Nanobody design against a DUF2007 domain-containing protein

The site on this DUF2007 domain-containing protein from Verrucomicrobiaceae poses a problem of mixed chemistry. Its helices, strands and loops put greasy side chains beside polar and charged ones, and a binder must cover the former without stranding the latter away from water. All structures and binding outcomes here were computed, and none was measured.

Target sequence: MRMLYKSHRSEIIGLYQSHLETLGIETMLKNQFTEGTWSTDPDCPELWVLDSQQYEQAVVALQQLGVS

Starting nanobody: QVQLQESGGGLVQAGGSLRLSCAASGRTDSIIIMGWFRQAPGKEREFVATISLKIDVTYYTDSVKGRFTISRDNAKNTVYLQMNSLKPDDTAVYYCAAIDLSSHSDSGHDSYDYWGQGTQVTVSS

This is the structural model for those sequences.
């Protein structure tokens, strides 16, 4: 796995994930809001590419959304 | 500056439908993402749906999938939210929001740059 993008806005992460899945690039969201009996690190959600060989393809795909 | 104006809200019975519109005006040529949020009384504002204006990719919160559809007018920077099978829990003020590429910082897309005034949707049982 390789981290692709992180944002405080989980809806933006979701939009990116939706785009990548349409292209056949599998991803995982690492959610910083997982709650057990304690609050964990409040850092922002992270979008990860499961197959590191698809990382560069994923980067190009995000550029199509206007991310430069 | 960009102005967002929502319309289409109202009172509807459970199971009914409404279509919300959000018209963007002003310097809109660098708007890349538009979306809908909602806020019920006493609750935090929550995400509903978003659309990329570049390639029409969409994303929805789980509670509205299959019932709500976000779309846009190809000729204008106007987005729509078609809300079907409405439930009392959908009662909220609905806000339109937009991300402007020209105003972003290093992170670019971490916050929405523009917000509308909101339109009330009330779903009665």
């Amino acid at each position: 796995m390789r981290m692709l993008y992180k944002s405080h806005r989980s809806e933006i992460i979701g939009l990116y994930q939706s785009h990548l899945e349409t292209l056949g690039i599998e991803t995982m969201l690492k959610n910083q809001f997982t709650e057990g009996t304690w609050s964990t690190d409040p850092d922002c959600p992270e979008l990860w590419v499961l197959d590191s060989q698809q990382y560069e393809q994923a980067v190009v795909a995000l550029q199509q959304l206007g991310v430069s | 500056q960009v102005q967002l104006q929502e319309s289409g809200g109202g009172l509807v019975q459970a199971g009914g439908s409404l279509r919300l519109s959000c018209a963007a005006s002003g310097r809109t040529d660098s708007i890349i993402i538009m979306g809908w949020f909602r806020q019920a009384p006493g609750k935090e504002r929550e995400f509903v749906a978003t659309i990329s204006l570049k390639i029409d990719v969409t994303y929805y919160t789980d509670s509205v999938k299959g019932r709500f559809t976000i779309s846009r007018d190809n000729a204008k920077n106007t987005v729509y939210l078609q809300m079907n099978s409405l439930k009392p829990d959908d009662t909220a003020v609905y806000y339109c929001a937009a991300i402007d590429l020209s105003s972003h910082s290093d992170s670019g897309h971490d916050s929405y740059d523009y917000w509308g005034q909101g339109t009330q949707v009330t779903v009665s049982s």

Numbering runs sequentially along each chain, without an antibody scheme. Each round was built on, and compared with, the best design so far, and all substitutions were in the nanobody's binding loops (CDRs). The starting design could not be placed reliably on the target, so its contacts were unknown.

Round 1 combined Ile33→Leu + Tyr59→Met + His109→Gly + Asp110→Ser, spanning all three CDRs. The set was predicted to diminish binding. The placement stayed uncertain, so no contact could explain why.

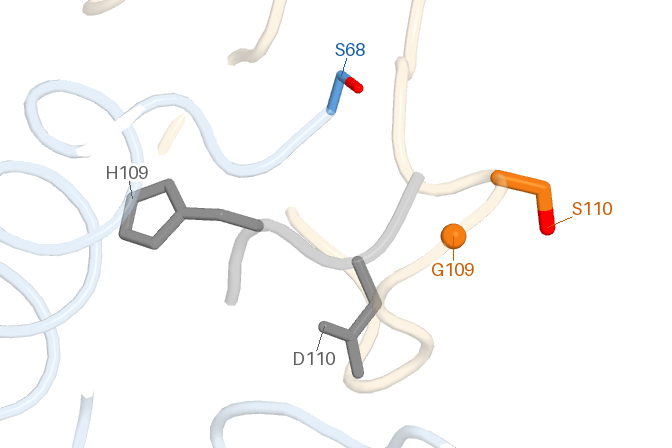
His109→Gly + Asp110→Ser near target Ser68, with the old binder laid onto the new pose; old side chains are gray, new ones orange and target residues blue. Here and below, any dashes link polar atoms that lie close in one sampled model; the discussion ignores those that don't recur across predictions.

Round 2 put two tyrosines into CDR3 with Ser107→Tyr + His109→Tyr. Predicted binding was about unchanged. The added aromatic surface produced no dependable pose, and the starting design was kept.

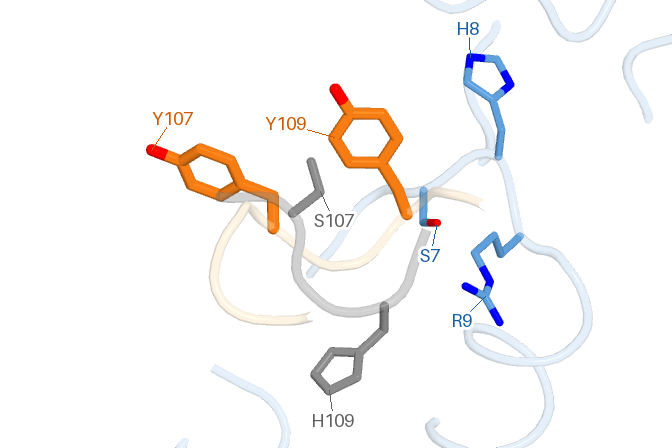
His109→Tyr + Ser107→Tyr with target Ser7, His8 and Arg9.

In round 3, Ile32→Leu + Val57→His + Tyr59→Leu altered CDR1 and CDR2. This was predicted to diminish binding, again without a trustworthy structure to interpret.

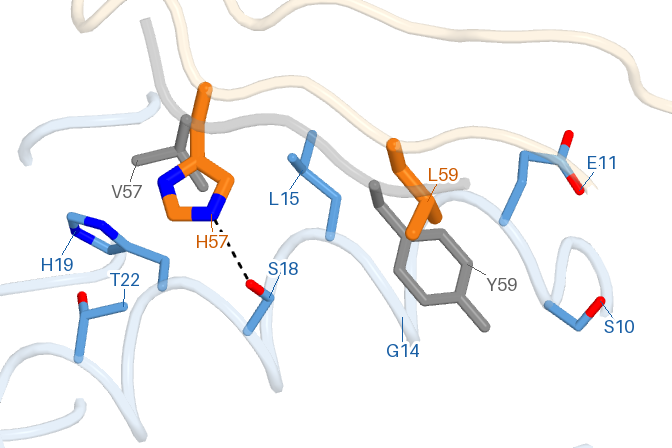
Val57→His + Tyr59→Leu with target Glu11, Leu15 and His19.

Round 4 tried Ser52→Ile + Tyr59→Gln + Tyr112→Gln, removing rings from CDR2 and CDR3. These too were predicted to diminish binding, and the pose remained unresolved. All three losing sets had replaced Tyr59, a tentative hint that it mattered.

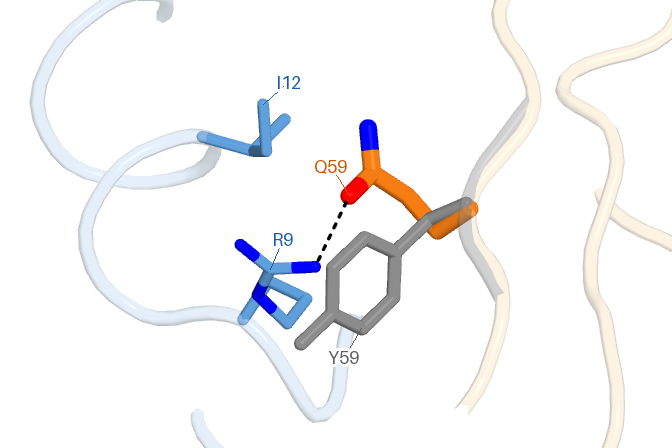
Tyr59→Gln with target Arg9 and Ile12.

Round 5 paired a ring with an acid in CDR3, Ser107→Tyr + Ser111→Glu. Binding was predicted to stay much the same, and the nanobody still had no settled position.

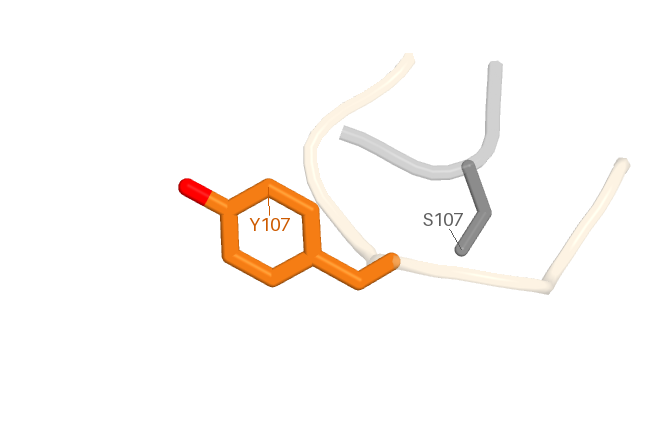
Ser107→Tyr, with no target residue close enough to draw.

Round 6 made Ile55→Val + Asp56→Pro in CDR2 and His104→Arg in CDR3. The trio was predicted to boost binding greatly and became the best design so far. A credible pose emerged, with Val55 against the target's helical His19, Gln64 and Leu65. Arg104 only grazed target Tyr5, Tyr16, Gly66 and Val67, and Pro56 made no lasting contact. Proline may have stiffened CDR2 in a useful shape, but no substitution was tested alone.

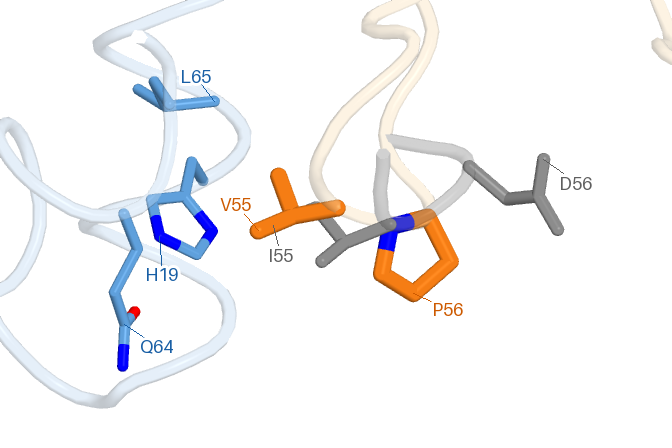
Ile55→Val + Asp56→Pro with target His19, Gln64 and Leu65.

Round 7 repeated Ser107→Tyr + Ser111→Glu on this new background, where Ser107 brushed target Lys6 and Cys44, and Ser111 brushed target Arg9. Now the pair was predicted to boost binding, and it was carried forward. Glu111 formed a salt bridge with target Arg9 and a hydrogen bond to His8, while Tyr107 lightly met target Met3, Tyr5 and Lys6. Elsewhere, Ile33 and Thr50 gained contact with target Ile12 and Leu15 respectively, and Tyr112 lost its packing against target Glu11. The contrast with round 5 suggests that the pair helped only once the nanobody was seated.

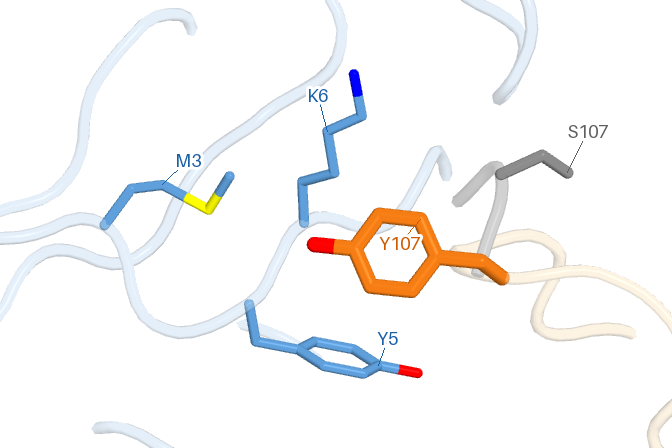
Ser107→Tyr with target Met3, Tyr5 and Lys6.

Round 8 introduced Thr58→Ser + Leu101→Ile + Ser105→Lys + His109→Arg. Thr58 had skimmed target Leu15 and Ser18, Leu101 had skimmed target Gly66, His109 had rested on target His8, and Ser105 had no regular partner. The four were predicted to boost binding and were kept. Ile101 sat more firmly on target Gly66, while the other positions behaved as before. That closer fit may have helped, though the contacts explained little.

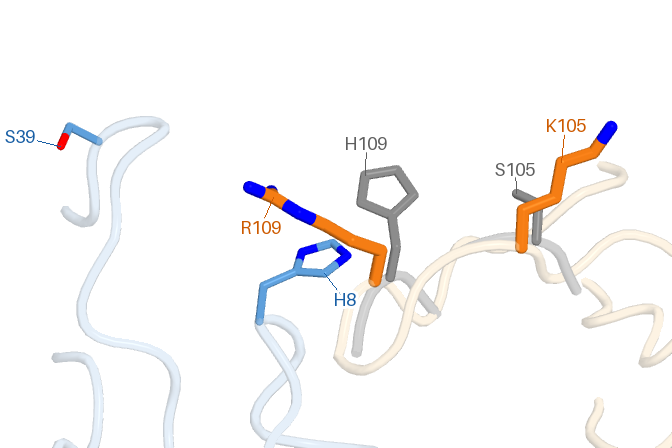
His109→Arg + Ser105→Lys with target His8 and Ser39.

Round 9 tested Val57→Pro + Ser58→Thr + Glu111→Ser. Val57 lay against target Leu15 and His19, Ser58 grazed Leu15 and Ser18, and Glu111 held target His8 and Arg9. The prediction was for sharply diminished binding. Pro57 and Thr58 retained their contacts, but Ser111 merely brushed target Arg9, and Tyr107 lost a hydrogen bond it had by then formed to the target's Lys6 backbone. The broken salt bridge was a likely cause, although proline could also have strained CDR2.

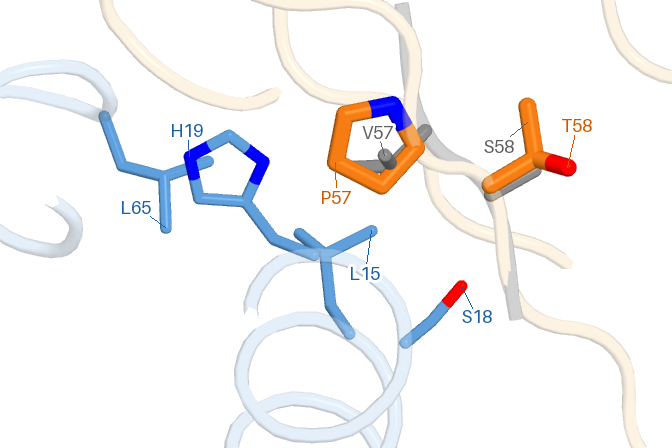
Val57→Pro + Ser58→Thr with target Leu15, Ser18, His19 and Leu65.

In round 10, Ser58→Thr + Tyr107→Arg + Asp110→Ser changed the peripheral Ser58 and two well-connected residues. Tyr107 lay along target Tyr5 and Lys6. Asp110 hydrogen-bonded to target Tyr5 and Ser7, pressed against Tyr5 and Ile12, and bonded through its own backbone to target His8 and Arg9. The set was predicted to diminish binding severely, and no reliable pose survived. Removing an acid and adding a cation beside this basic stretch of the target probably worked against it.

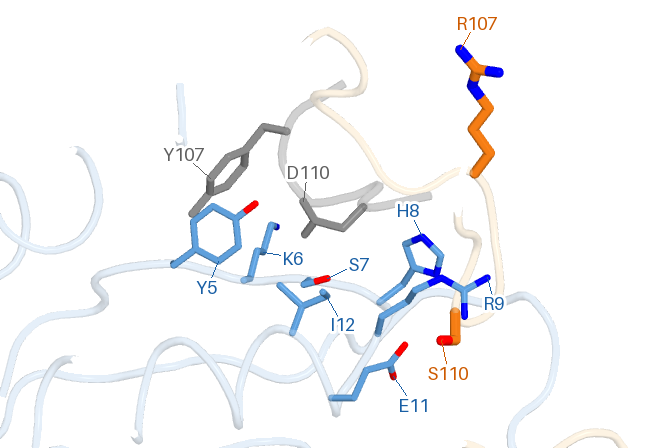
Asp110→Ser + Tyr107→Arg laid onto the earlier pose, with target Tyr5, Lys6, Ser7, His8 and Arg9.

Round 11 applied Ile33→Ser + Ser52→Thr + Asp110→Glu + Tyr112→Trp. Ile33 covered target Leu15, Ser52 grazed Leu15 and Leu65, Asp110 held its polar network, and Tyr112 leaned on target Arg9 while hydrogen-bonding to Glu11. Together they were predicted to diminish binding. Thr52 reached target Leu15, but Ser33 let go, and Trp112 kept only the Glu11 bond. Glu110 still bonded to target Tyr5 and Ser7 but lost its backbone bonds, suggesting that the longer acid displaced the loop.

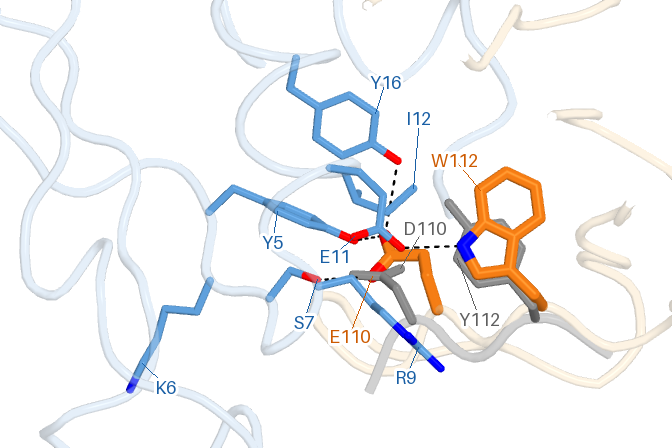
Asp110→Glu + Tyr112→Trp with target Tyr5, Ser7, Arg9, Glu11 and Ile12.

Round 12 made Ser58→Lys + Tyr59→Thr + Tyr112→Leu. Beside the lightly engaged Ser58, Tyr59 lay across target Glu11, Gly14 and Leu15, while Tyr112 met target Arg9 and Glu11. Predicted binding was greatly diminished, and the placement became uncertain. Smaller side chains probably could not replace the broad rings at this end of the target helix.

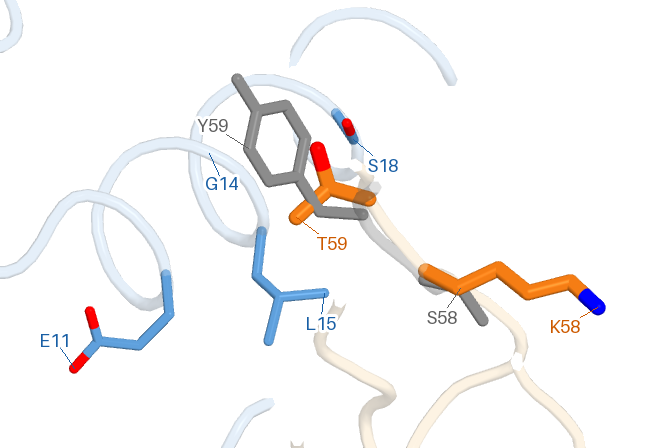
Tyr59→Thr + Ser58→Lys with target Glu11, Gly14, Leu15 and Ser18.

Round 13 brought Ile33→Thr + Ser58→Arg + Gly108→Ser + Asp110→Ile. The first two positions adjoined target Leu15, Gly108 shared a backbone-to-backbone hydrogen bond with target His8, and Asp110 bonded to target Tyr5 and Ser7. The combination was predicted to diminish binding. Thr33 and Arg58 only skimmed the surface, the Ser108 backbone bonded to target Tyr5 instead, and Ile110 met target Val67. Tyr107 came away altogether. A greasy contact apparently did not repay the lost polar network.

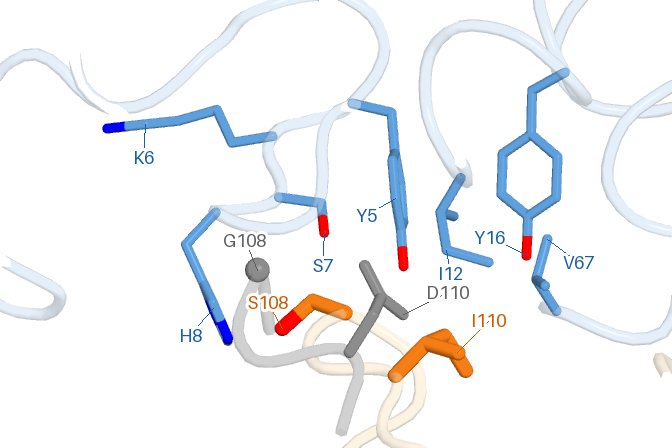
Asp110→Ile + Gly108→Ser with target Tyr5, Ser7, His8 and Val67.

Round 14 added bulk with Val57→Tyr + Ser58→Val + Gly108→Tyr, at positions facing target Leu15 and His19, Leu15 and Ser18, and His8, respectively. This was predicted to diminish binding steeply. No dependable pose remained, perhaps because the rings did not fit where small residues had approached the target closely.

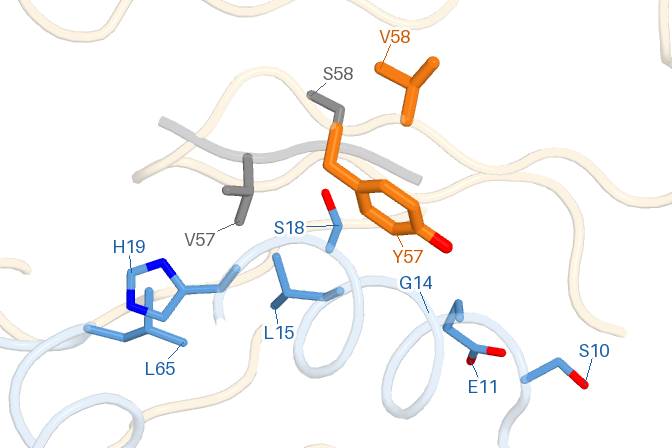
Val57→Tyr + Ser58→Val with target Leu15, Ser18, His19 and Leu65.

Round 15 tried Ile33→Met + Tyr107→Trp + Tyr112→Glu, replacing the partners of target Leu15, of Tyr5 and Lys6, and of Arg9 and Glu11. Binding was predicted to be much diminished. The pose shifted, with Met33 reaching target Ile12 and Leu15 and Asp113 pairing with target Arg9. However, Trp107 and Glu112 found no steady partners, and Gly108 lost its backbone bond. Repulsion between Glu112 and target Glu11 may have contributed.

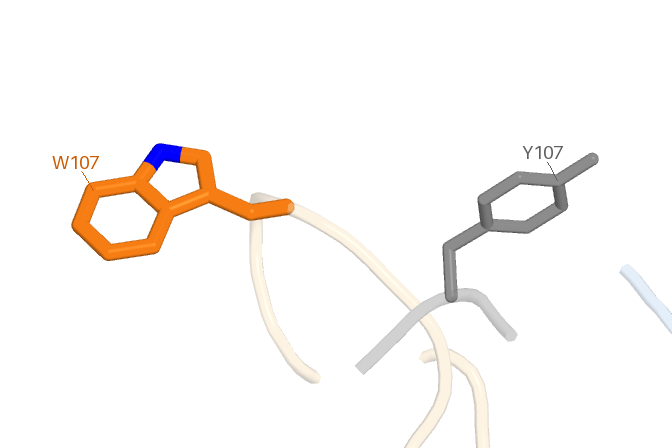
Tyr107→Trp, with no target residue close enough to draw.

Round 16 combined Ile33→Val, at the contact with target Leu15, with Asp110→Ala + Glu111→Tyr + Tyr112→Val, whose original residues bonded to the target between Tyr5 and Glu11. The set was predicted to diminish binding heavily, and the nanobody could no longer be placed. Losing both acids and the tyrosine probably stripped away too many polar contacts.

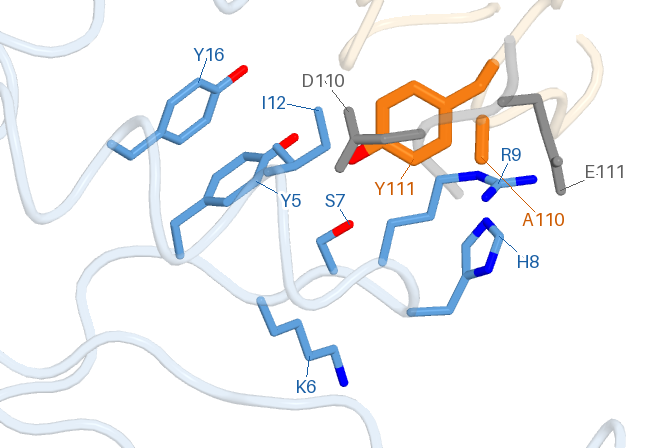
Asp110→Ala + Glu111→Tyr laid onto the earlier pose, with target Tyr5, Ser7, His8 and Arg9.

Round 17 tested Ser52→Gln + Tyr107→His + Glu111→Asp. Ser52 brushed target Leu15 and Leu65, Tyr107 engaged target Tyr5 and Lys6, and Glu111 held target His8 and Arg9. These were predicted to diminish binding markedly. Asp111 preserved the salt bridge and hydrogen bond, and Gln52 gained packing and a bond to the target's Leu65 backbone. But His107 disengaged, plausibly lacking tyrosine's reach, and Val55 lost target Gln64.

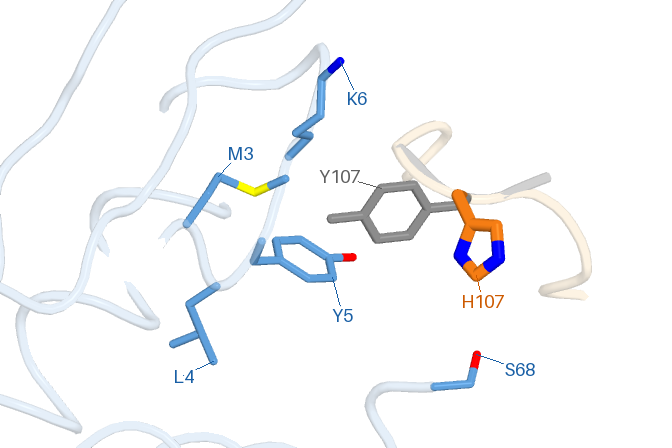
Tyr107→His with target Met3, Tyr5 and Lys6.

Round 18 placed amides in CDR3 through Gly108→Asn + Asp110→Gln, where both original residues bonded to the target around His8. The pair was predicted to diminish binding greatly. Asn108 only grazed target Lys6. Gln110 kept a bond to target Tyr5 and contact with Ile12 but lost Ser7, His8 and Arg9, and Tyr107's hold loosened. The loop seemed to need glycine's compactness, aspartate's short charged side chain, or both.

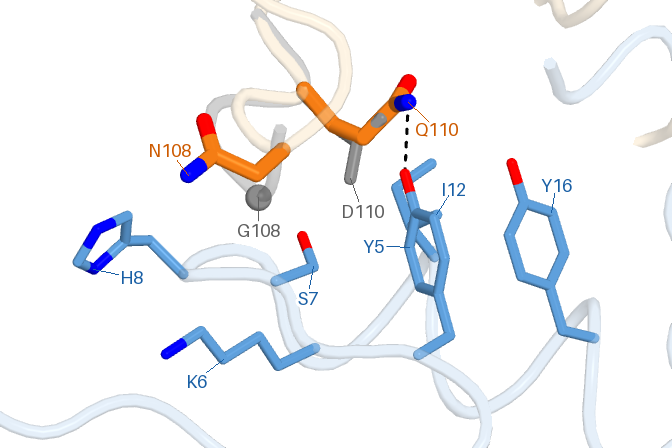
Asp110→Gln + Gly108→Asn with target Tyr5, Lys6, Ser7, His8 and Ile12.

The best design overall came from round 8 and carried Ile55→Val + Asp56→Pro + Thr58→Ser + Leu101→Ile + His104→Arg + Ser105→Lys + Ser107→Tyr + His109→Arg + Ser111→Glu. It was predicted to bind far better than the start, with moderate confidence in the modelled interface.

Final nanobody: QVQLQESGGGLVQAGGSLRLSCAASGRTDSIIIMGWFRQAPGKEREFVATISLKVPVSYYTDSVKGRFTISRDNAKNTVYLQMNSLKPDDTAVYYCAAIDISSRKDYGRDEYDYWGQGTQVTVSS

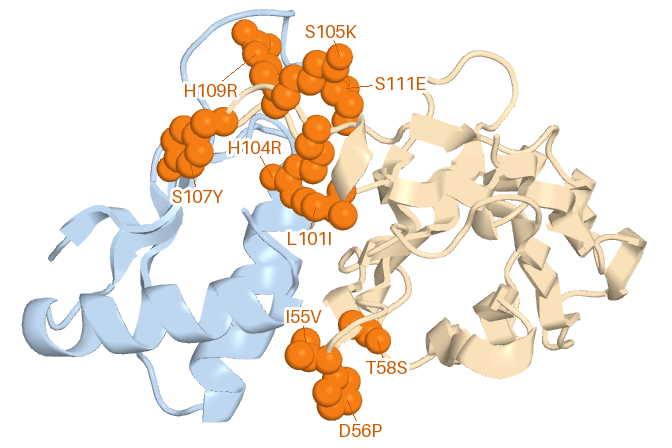
The final complex, with the target pale blue, the binder pale orange and side chains that differ from the start as orange spheres.

The predictions favored a nanobody that served two kinds of surface. On the target's helices they favored compact hydrophobic residues: Ile33 and Val57 at target Leu15, and Val55 at target His19, Gln64 and Leu65, with Tyr59 lying across target Glu11 to Leu15. Along target Tyr5 to Glu11 they favored a precise polar CDR3: Tyr107 beside the strand, glycine at 108 for the backbone bond, a short acid at 110, an acid at 111 facing target Arg9, and Tyr112 bonding to target Glu11. They disfavored enlarging Gly108, lengthening or neutralizing Asp110, removing the charge at 111, making position 33 polar and replacing the tyrosines at 59, 107 or 112. Because substitutions always came in groups, each of these preferences remained an inference.